# Side-chain edits in an antibody Fv directed at a DUF6434 protein

The site considered here, on a bacterial DUF6434 domain-containing protein, posed a problem of mixed chemistry. Its loops and adjoining helices placed carboxylates beside aromatic and aliphatic side chains, so a binder had to cover nonpolar surface without leaving buried charges unpaired. All structures and binding changes described here were computational predictions, not experimental observations.

Target sequence: MEKFDWHKNPIDDYTIITDSYKTTQNVRRYFKSKFGESFKFDRTFMDWMKNATGLTMADAAQEWIRRQASK

Starting Fv: VH: EVQLVESGGGLVQPGGSLRLSCAASGYTFSKYILHWVRQAPGKGLEWVGYNFAKSGITNYNEKFKGRFTISSDKSKNTAYLQMNSLRAEDTAVYYCSRYDSLTPREYWGQGTLVTVSS VL: DIQMTQSPSSLSASVGDRVTITCRASQAITYFLAWYQQKPGKAPKLLIYSAGFLATGVPSRFSGSGSGTDFTLTISSLQPEDFATYYCQEIFSFPYTFGQGTKVEIK

Predicted structure:
Amino acid sequence: MEKFDWHKNPIDDYTIITDSYKTTQNVRRYFKSKFGESFKFDRTFMDWMKNATGLTMADAAQEWIRRQASK
Amino acid sequence: EVQLVESGGGLVQPGGSLRLSCAASGYTFSKYILHWVRQAPGKGLEWVGYNFAKSGITNYNEKFKGRFTISSDKSKNTAYLQMNSLRAEDTAVYYCSRYDSLTPREYWGQGTLVTVSS
Amino acid sequence: DIQMTQSPSSLSASVGDRVTITCRASQAITYFLAWYQQKPGKAPKLLIYSAGFLATGVPSRFSGSGSGTDFTLTISSLQPEDFATYYCQEIFSFPYTFGQGTKVEIK
């Protein structure tokens, strides 16, 4: 069975967050492409991503938006 | 081999309902997002939404929310598109597709025609 | 919603011609754009993902370029089997909008 490589495989809105998720440069690139080069993980969002198994990267992008709006 | 087969299309009167099925085989159904896309006769493509069977997550094109419901049954390897309050403009071929971002490629069914007419 | 505008709506070309189709997004979508080919009576086929990467099994005569709002699909040497309608699609935000299509006819 093929396994998603969070360092190499292309990441888009349809990518499923799995138990193998890691906050890689590839993941940072996805978020920067969505929200601009100023995007930076904070600790709480990084932790949220680690517990987001079963969601899509689109769901993660929506969660980031929600967190920015609540500041 | 991956196969997707849509069914359940047909002629229905305005205001009626239909449930489309997308029977999947040749892969682990629950591990992939399955999309619904439609195409009115002689027109372009329109994204309807998707379902991820493992988690039950569903996302919609907002113009269909409230009338269309996407679901799946993991035990039958089948996705569903329930269409209610159908209108003439819902006449289209409805496709299901599986996108695989790991080895970027798509598998599509042959489509099923829905005709909404008096 | 993001509007995707394709140009031209149709074209006629000869075998061996270089064909260029454009797609313009109503807002920046960086690289989240796909290109599809659809032949009459068939389901669409993914050609290009992430603006410039070929999907599995797609011939190298197809290429994609662009970022931001302006994107291009190029067929370097048109073949008889390339008679089809081509669509772009943004995968940036819901709803994932397609362009209206470009019909390519072989002279």
């Amino acid at each position: 069975m093929e396994k998603f490589d969070w360092h190499k495989n292309p990441i888009d809105d349809y990518t499923i967050i799995t138990d193998s998720y890691k906050t890689t440069q590839n993941v940072r690139r996805y978020f920067k492409s969505k929200f601009g080069e100023s995007f930076k993980f904070d600790r709480t969002f990084m932790d949220w991503m680690k517990n987001a198994t079963g969601l899509t990267m689109a769901d993660a992008a929506q969660e980031w938006i929600r967190r920015q709006a609540s500041k | 081999e991956v196969q997707l087969v849509e069914s359940g299309g047909g002629l229905v009167q305005p205001g009626g309902s239909l449930r489309l099925s997308c029977a999947a085989s040749g892969y682990t159904f629950s591990k992939y997002i399955l999309h619904w896309v439609r195409q009115a006769p002689g027109k372009g493509l329109e994204w309807v939404g998707y379902n991820f069977a493992k988690s039950g997550i569903t996302n919609y094109n907002e113009k269909f929310k409230g009338r269309f419901t996407i679901s799946s049954d993991k035990s039958k390897n089948t996705a569903y598109l329930q269409m209610n309050s159908l209108r003439a403009e819902d006449t289209a071929v409805y496709y299901c597709s599986r996108y695989d971002s790991l080895t970027p490629r798509e598998y599509w069914g042959q489509g099923t025609l829905v005709t909404v007419s008096s | 919603d993001i509007q995707m505008t394709q140009s031209p709506s149709s074209l006629s070309a000869s075998v061996g011609d270089r064909v260029t189709i454009t797609c313009r997004a109503s807002q920046a979508i960086t690289y989240f754009l796909a290109w599809y080919q659809q032949k009459p009576g068939k389901a669409p086929k993914l050609l290009i993902y992430s603006a410039g990467f070929l999907a599995t099994g797609v011939p190298s005569r197809f290429s994609g370029s662009g970022s931001g709002t302006d994107f291009t699909l190029t067929i370097s040497s048109l073949q008889p089997e390339d008679f089809a309608t081509y669509y772009c699609q943004e995968i940036f935000s819901f709803p994932y909008t397609f362009g209206q299509g470009t019909k390519v006819e072989i002279k």

Residues were numbered sequentially along each chain, not by an antibody convention. In the starting model, both antibody chains met the target loop bearing D12, D13 and Y14. The heavy chain also reached target I16 and the stretch around T56, while the light chain lay against target Y30, S33 and K34. Each trial modified the current lead, initially the starting Fv.

## 1. Heavy-chain Y99D

Due to heavy-chain Y99D, the predicted interaction was severely undermined. The CDR-H3 tyrosine had hydrogen-bonded to target D12 and rested against Y14, whereas the variant could not be placed reliably. Aspartate probably gave up nonpolar contact while bringing a negative charge close to another. The edit was dropped.

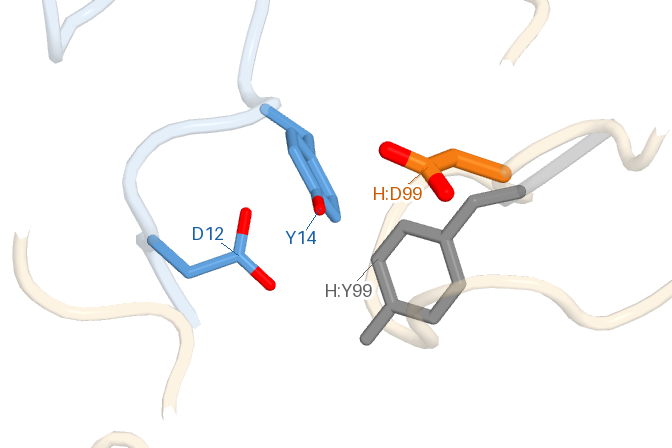
Heavy-chain Y99D is overlaid on the earlier pose near target D12 and Y14, with the old side chain gray, the new one orange and target residues blue. Each close-up shows one of several predicted models, with close polar atoms joined by dashes; the text goes by what most predictions agree on, which may be fewer bonds.

## 2. Light-chain T30I

The binder was modified through light-chain T30I, and its predicted affinity fell sharply. This CDR-L1 threonine had touched target S33 and hydrogen-bonded to its backbone. Isoleucine keeps the branched shape but lacks the hydroxyl and is larger, either of which may explain why no dependable binding mode emerged. Threonine was retained.

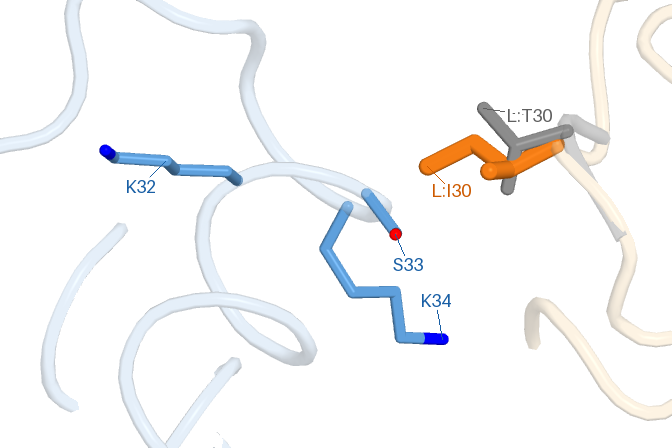
Light-chain T30I is superimposed on the earlier pose beside target K32, S33 and K34.

## 3. Light-chain T30L

With light-chain T30L in place, the binder was predicted to fall far short of the current lead, and the edit was discarded. Its position on the target was again uncertain. Moving the branch point had not helped, suggesting that the spot beside target S33 suited a small, polar side chain.

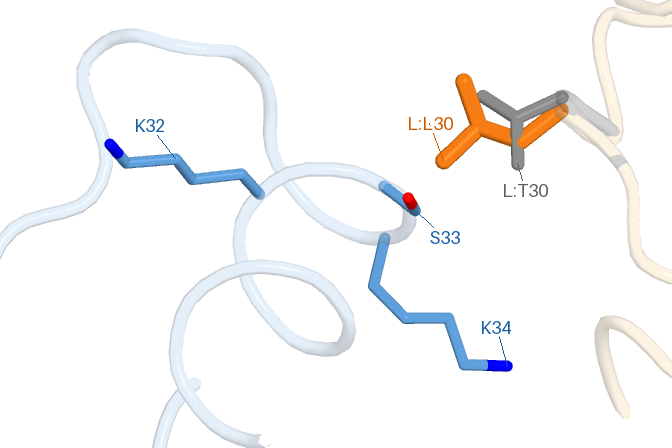
Light-chain T30L is laid onto the earlier pose near target K32, S33 and K34.

## 4. Heavy-chain K31V

Heavy-chain K31V left the predicted interaction essentially undisturbed and was not carried forward. The CDR-H1 lysine had made no persistent contact, and valine only grazed target I16. The position appeared too peripheral for the exchange of a charge for a small hydrophobic group to matter.

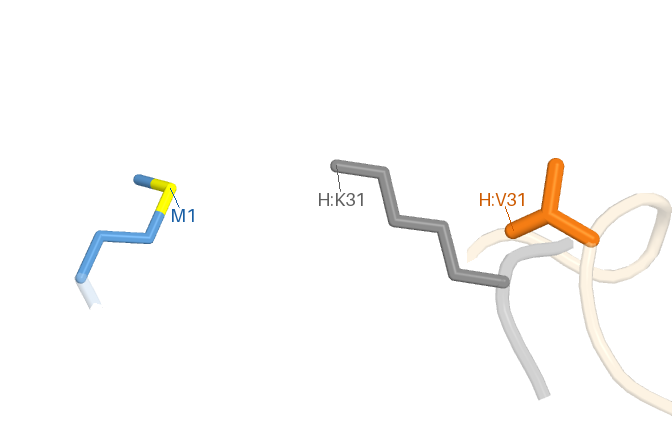
Heavy-chain K31V is shown with target M1.

## 5. Heavy-chain K31S/light-chain F94H

The binder was altered through heavy-chain K31S/light-chain F94H, and its computed affinity held roughly steady. Serine, like lysine, found no lasting partner, and the CDR-L3 histidine brushed target A58 as phenylalanine had. A new hydrogen bond from light-chain Y31 to target S33 brought no evident net benefit. Neither edit was kept.

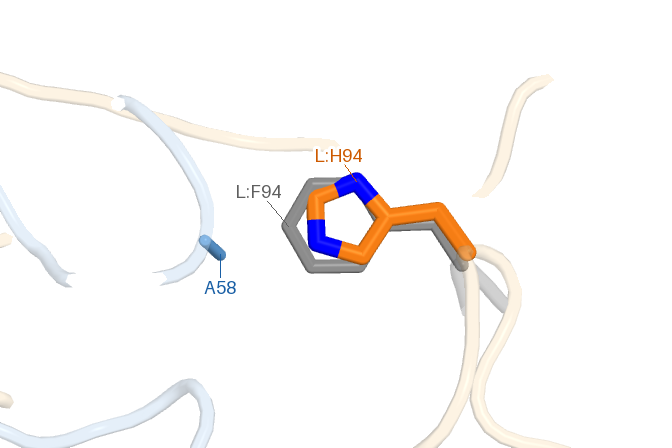
Light-chain F94H is shown beside target A58.

## 6. Light-chain Y96N

With light-chain Y96N in place, the binder greatly underperformed the current lead in the predictions. The CDR-L3 tyrosine had hydrogen-bonded to target D13 while lying against D13 and Y14, and the variant had no well-defined placement. Asparagine can donate hydrogen bonds, but it probably lacked the reach and flat surface needed here. Tyrosine stayed.

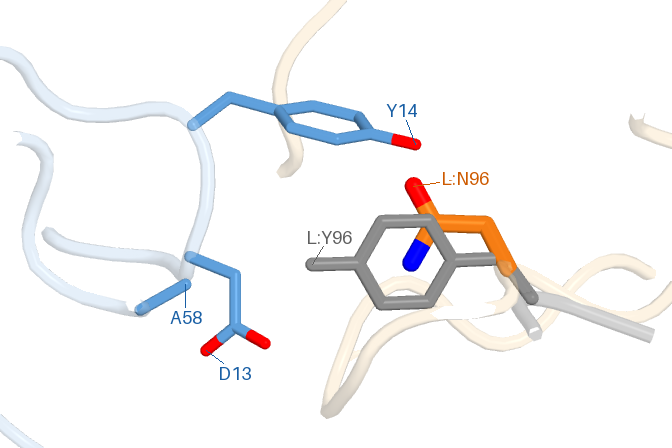
Light-chain Y96N is overlaid on the earlier pose with target D13, Y14 and A58.

## 7. Heavy-chain Y99W

Owing to heavy-chain Y99W, modelled binding was much weaker, and the edit was rejected. No trustworthy complex was obtained. Tryptophan preserved aromatic character, but its larger ring system may not have fitted beside target Y14, and it lacked the hydroxyl that could bond to target D12.

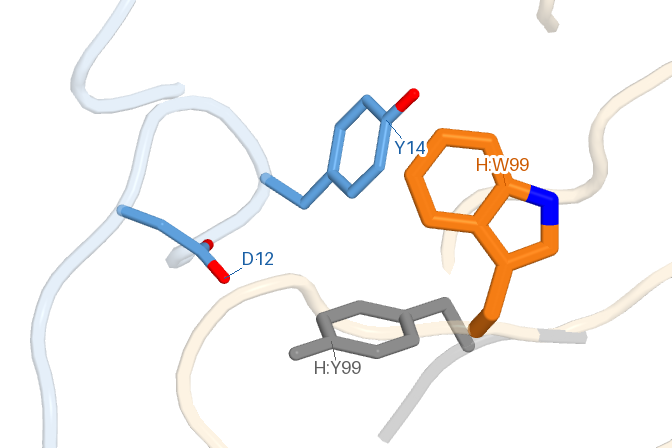
Heavy-chain Y99W is superimposed on the earlier pose near target D12 and Y14.

## 8. Light-chain F32Y/Y96W

The light chain was modified through F32Y/Y96W, and predicted affinity dropped steeply. Light-chain F32, in CDR-L1, had nestled among target D12, Y30, S33 and K34, while light-chain Y96 had engaged target D13 and Y14. Both replacements added bulk, and the second removed a hydrogen-bonding hydroxyl. The variant could not be positioned with confidence, nor could the loss be assigned to either edit alone. Both were discarded.

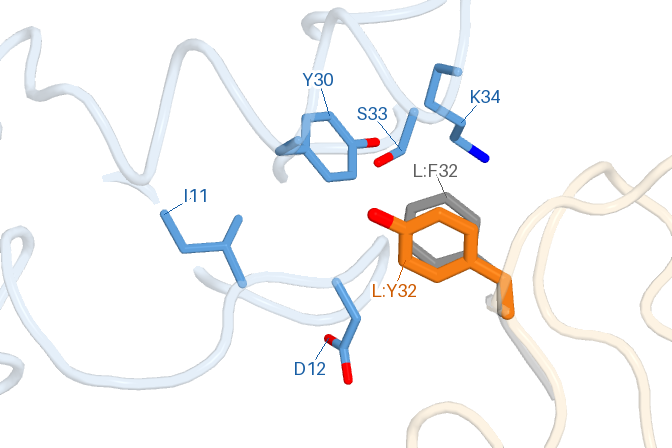
Light-chain F32Y is laid onto the earlier pose among target I11, D12, Y30, S33 and K34.

## 9. Heavy-chain I33Y

Carrying heavy-chain I33Y, the binder was predicted to perform far below the current lead. The CDR-H1 isoleucine had fitted against target Y14, I16 and T56, but the variant adopted no clear binding geometry. A long, rigid phenol was plausibly too large for that space. The edit was set aside.

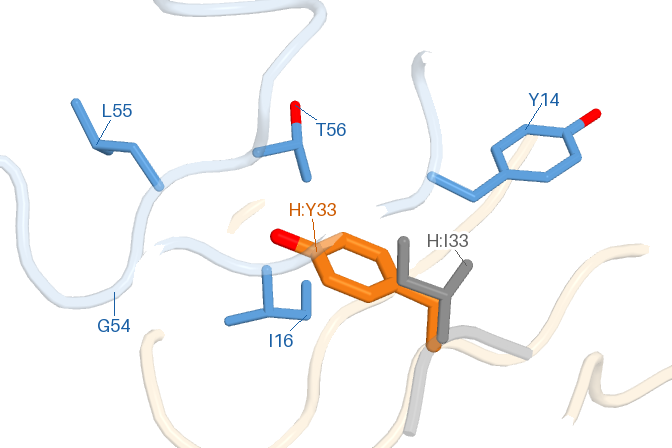
Heavy-chain I33Y is overlaid on the earlier pose with target Y14, I16, G54, L55 and T56.

## 10. Light-chain F32Q

Due to light-chain F32Q, the computed interaction was greatly weakened, so phenylalanine remained. Its ring had spanned target D12 in the loop and Y30, S33 and K34 in the helix. Flexible, polar glutamine probably could not supply the same broad surface, although the model was too uncertain to define its contacts.

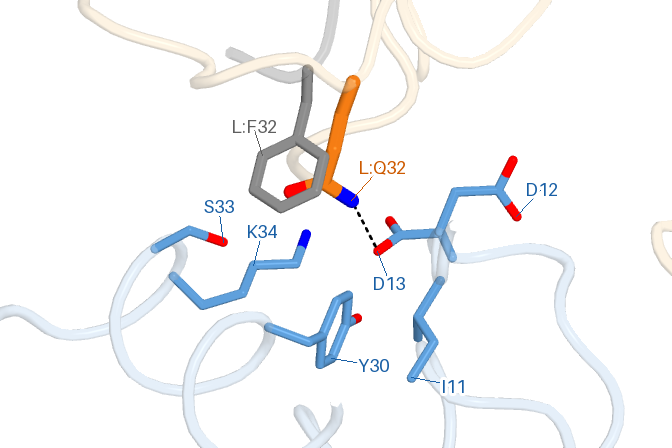
Light-chain F32Q is shown among target I11, D12, D13, Y30, S33 and K34.

## 11. Heavy-chain S101R

The binder was modified through heavy-chain S101R, and its predicted affinity rose. The CDR-H3 serine had only skimmed target F4 and T15. Arginine formed a salt bridge with target D12 and lay against D12 and Y14. Its long aliphatic stem and positive tip appeared well matched to a carboxylate beside an aromatic ring. This variant became the current lead.

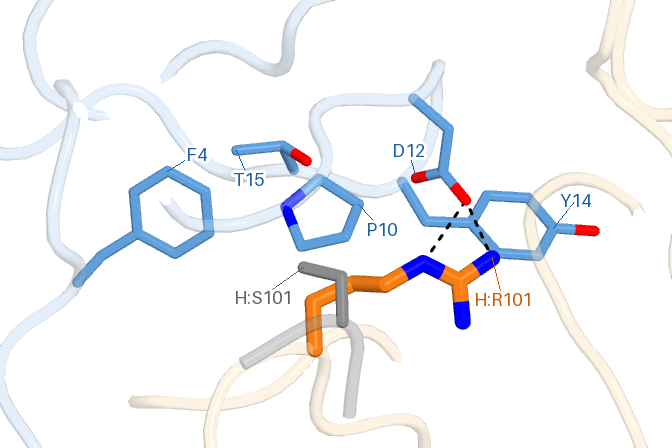
Heavy-chain S101R is shown with target F4, P10, D12, Y14 and T15.

## 12. Heavy-chain I33P

With heavy-chain I33P in place, the binder outperformed the current lead in the predictions and replaced it. Isoleucine had contacted target Y14, I16 and T56, of which proline kept only T56, and heavy-chain F52 lost its contact with target I16. In exchange, heavy-chain Y32 met target I16, heavy-chain R101 reached target T15, and light-chain Y31 hydrogen-bonded to the backbone of target I11. The benefit was therefore probably indirect, with the compact, backbone-restricting proline letting other residues settle against the target.

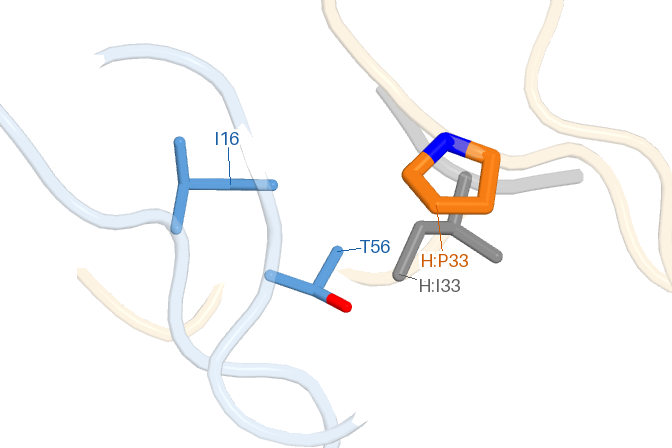
Heavy-chain I33P is shown near target I16 and T56, with the old binder laid onto the new pose.

## 13. Light-chain S50R

Because of light-chain S50R, the predicted interaction was badly undermined, and the edit was dropped. The CDR-L2 serine had lightly touched target P10, I11 and D12, while the arginine variant gave no reliable arrangement. Although that aspartate offered an opposite charge nearby, there may have been too little room for so long a side chain.

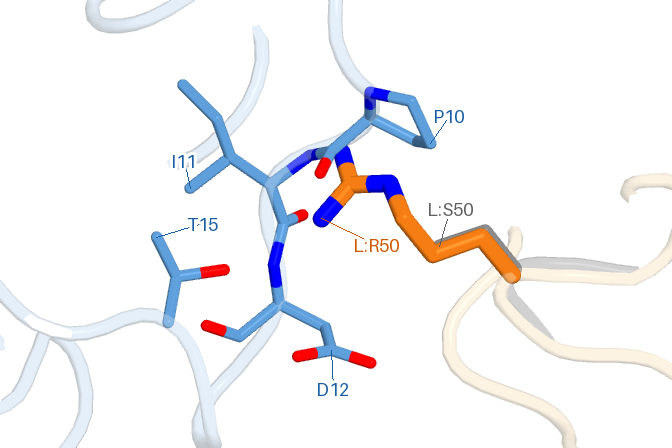
Light-chain S50R is superimposed on the earlier pose beside target P10, I11, D12 and T15.

## 14. Light-chain Y96H

The binder was changed through light-chain Y96H, and its modelled affinity fell steeply. Its orientation on the target became uncertain. Histidine offers a polar aromatic ring, but it is shorter than tyrosine and probably could not both bond to target D13 and cover Y14. The current lead was unchanged.

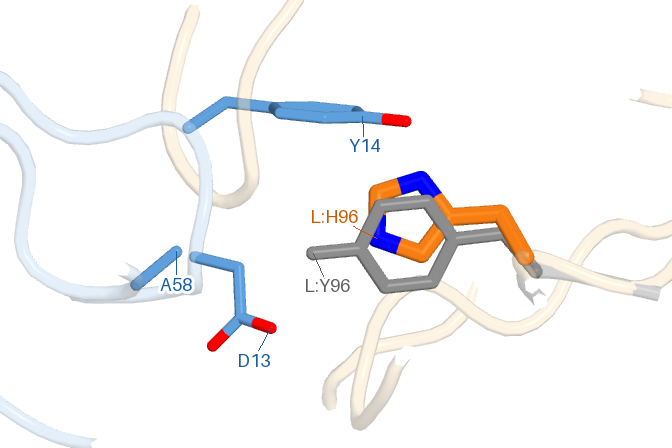
Light-chain Y96H is laid onto the earlier pose near target D13, Y14 and A58.

## 15. Heavy-chain Y99I/D100T

With heavy-chain Y99I/D100T in place, the binder was predicted to outperform the current lead, and both CDR-H3 edits were carried forward. By this stage heavy-chain Y99 no longer hydrogen-bonded to target D12, which was paired with heavy-chain R101, and isoleucine preserved the remaining contact with target Y14. Heavy-chain D100 had lacked a stable partner, whereas threonine rested against target I16 and formed a backbone-to-backbone hydrogen bond with it.

Elsewhere, heavy-chain P33 shifted from target T56 to I16, and heavy-chain Y50 regained its contact and hydrogen bond with target T56. Heavy-chain I57 and L102 lost touch with target D59 and K3, respectively. Less bulk and the removal of a charge may have let the loop approach more closely, but neither edit was tested alone.

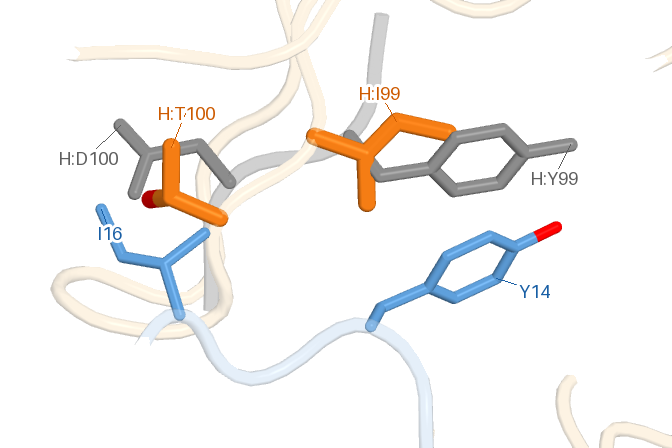
Heavy-chain Y99I/D100T is shown with target Y14 and I16.

## 16. Heavy-chain R101L

Due to heavy-chain R101L, predicted binding deteriorated sharply, and arginine was retained. It had contacted target D12, Y14 and T15 and formed a salt bridge with D12. The leucine variant yielded no convincing complex, which suggested that nonpolar contact could not substitute for arginine's charge and reach.

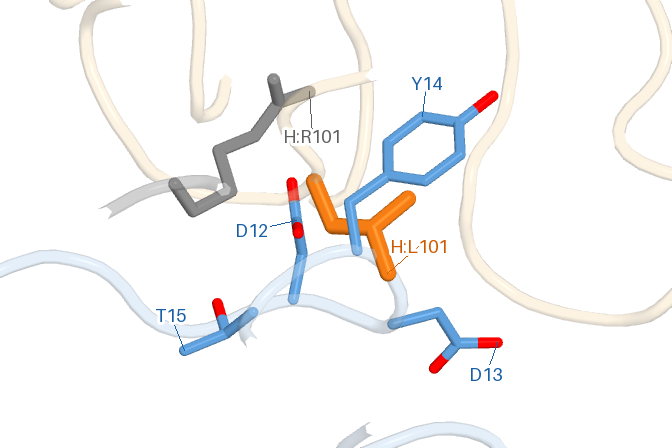
Heavy-chain R101L is overlaid on the earlier pose with target D12, D13, Y14 and T15.

## 17. Light-chain F32S

The binder was modified through light-chain F32S, and its computed affinity fell far below that of the current lead. Its binding mode was unresolved. Serine was presumably too small to fill the space that the ring had occupied among target D12, Y30, S33 and K34. The edit was not kept.

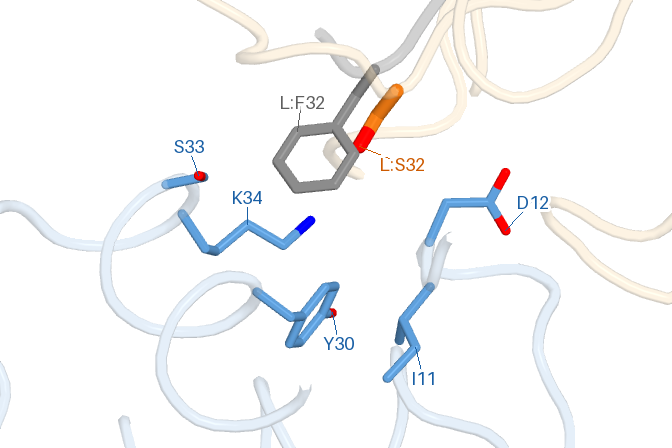
Light-chain F32S is superimposed on the earlier pose among target I11, D12, Y30, S33 and K34.

## The resulting design and the preferences of the site

The best design carried heavy-chain I33P/Y99I/D100T/S101R with an unchanged light chain. It was predicted to bind far better than the starting Fv, and its interface was modelled with confidence.

Final Fv: VH: EVQLVESGGGLVQPGGSLRLSCAASGYTFSKYPLHWVRQAPGKGLEWVGYNFAKSGITNYNEKFKGRFTISSDKSKNTAYLQMNSLRAEDTAVYYCSRITRLTPREYWGQGTLVTVSS VL: DIQMTQSPSSLSASVGDRVTITCRASQAITYFLAWYQQKPGKAPKLLIYSAGFLATGVPSRFSGSGSGTDFTLTISSLQPEDFATYYCQEIFSFPYTFGQGTKVEIK

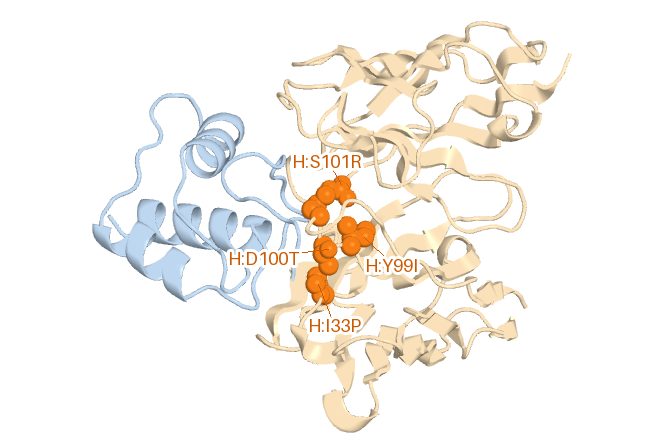
The whole final complex is shown with the target pale blue, the binder pale orange and the side chains that differ from the start as orange spheres.

The predictions favored a binder that paired the target's loop carboxylates while enclosing the neighboring tyrosine. Heavy-chain R101 supplied a long, positive side chain for target D12, and light-chain Y96 supplied a phenolic hydroxyl for target D13. Both also flanked target Y14, together with heavy-chain H35 and I99 and light-chain Q89 and I91.

Toward target I16, the predictions favored compact heavy-chain residues: proline at 33 and, with P33 and R101 already present, isoleucine and threonine together at 99 and 100. Against the target helix, they favored phenylalanine at light-chain 32 and a small, polar threonine at light-chain 30. That threonine's hydrogen bond was absent from the final model, so its size may have mattered as much as its hydroxyl. Heavy-chain CDR-H2, including Y50 and F52, covered target T53 to T56 and D59, but its preferences were not tested.

The changes predicted to be worth avoiding were added bulk at heavy-chain 33 and 99 or light-chain 30 and 50, an acid at heavy-chain 99, leucine in place of heavy-chain R101, and smaller polar replacements for light-chain F32 or Y96. The edits tried at heavy-chain 31 and light-chain 94 made little predicted difference.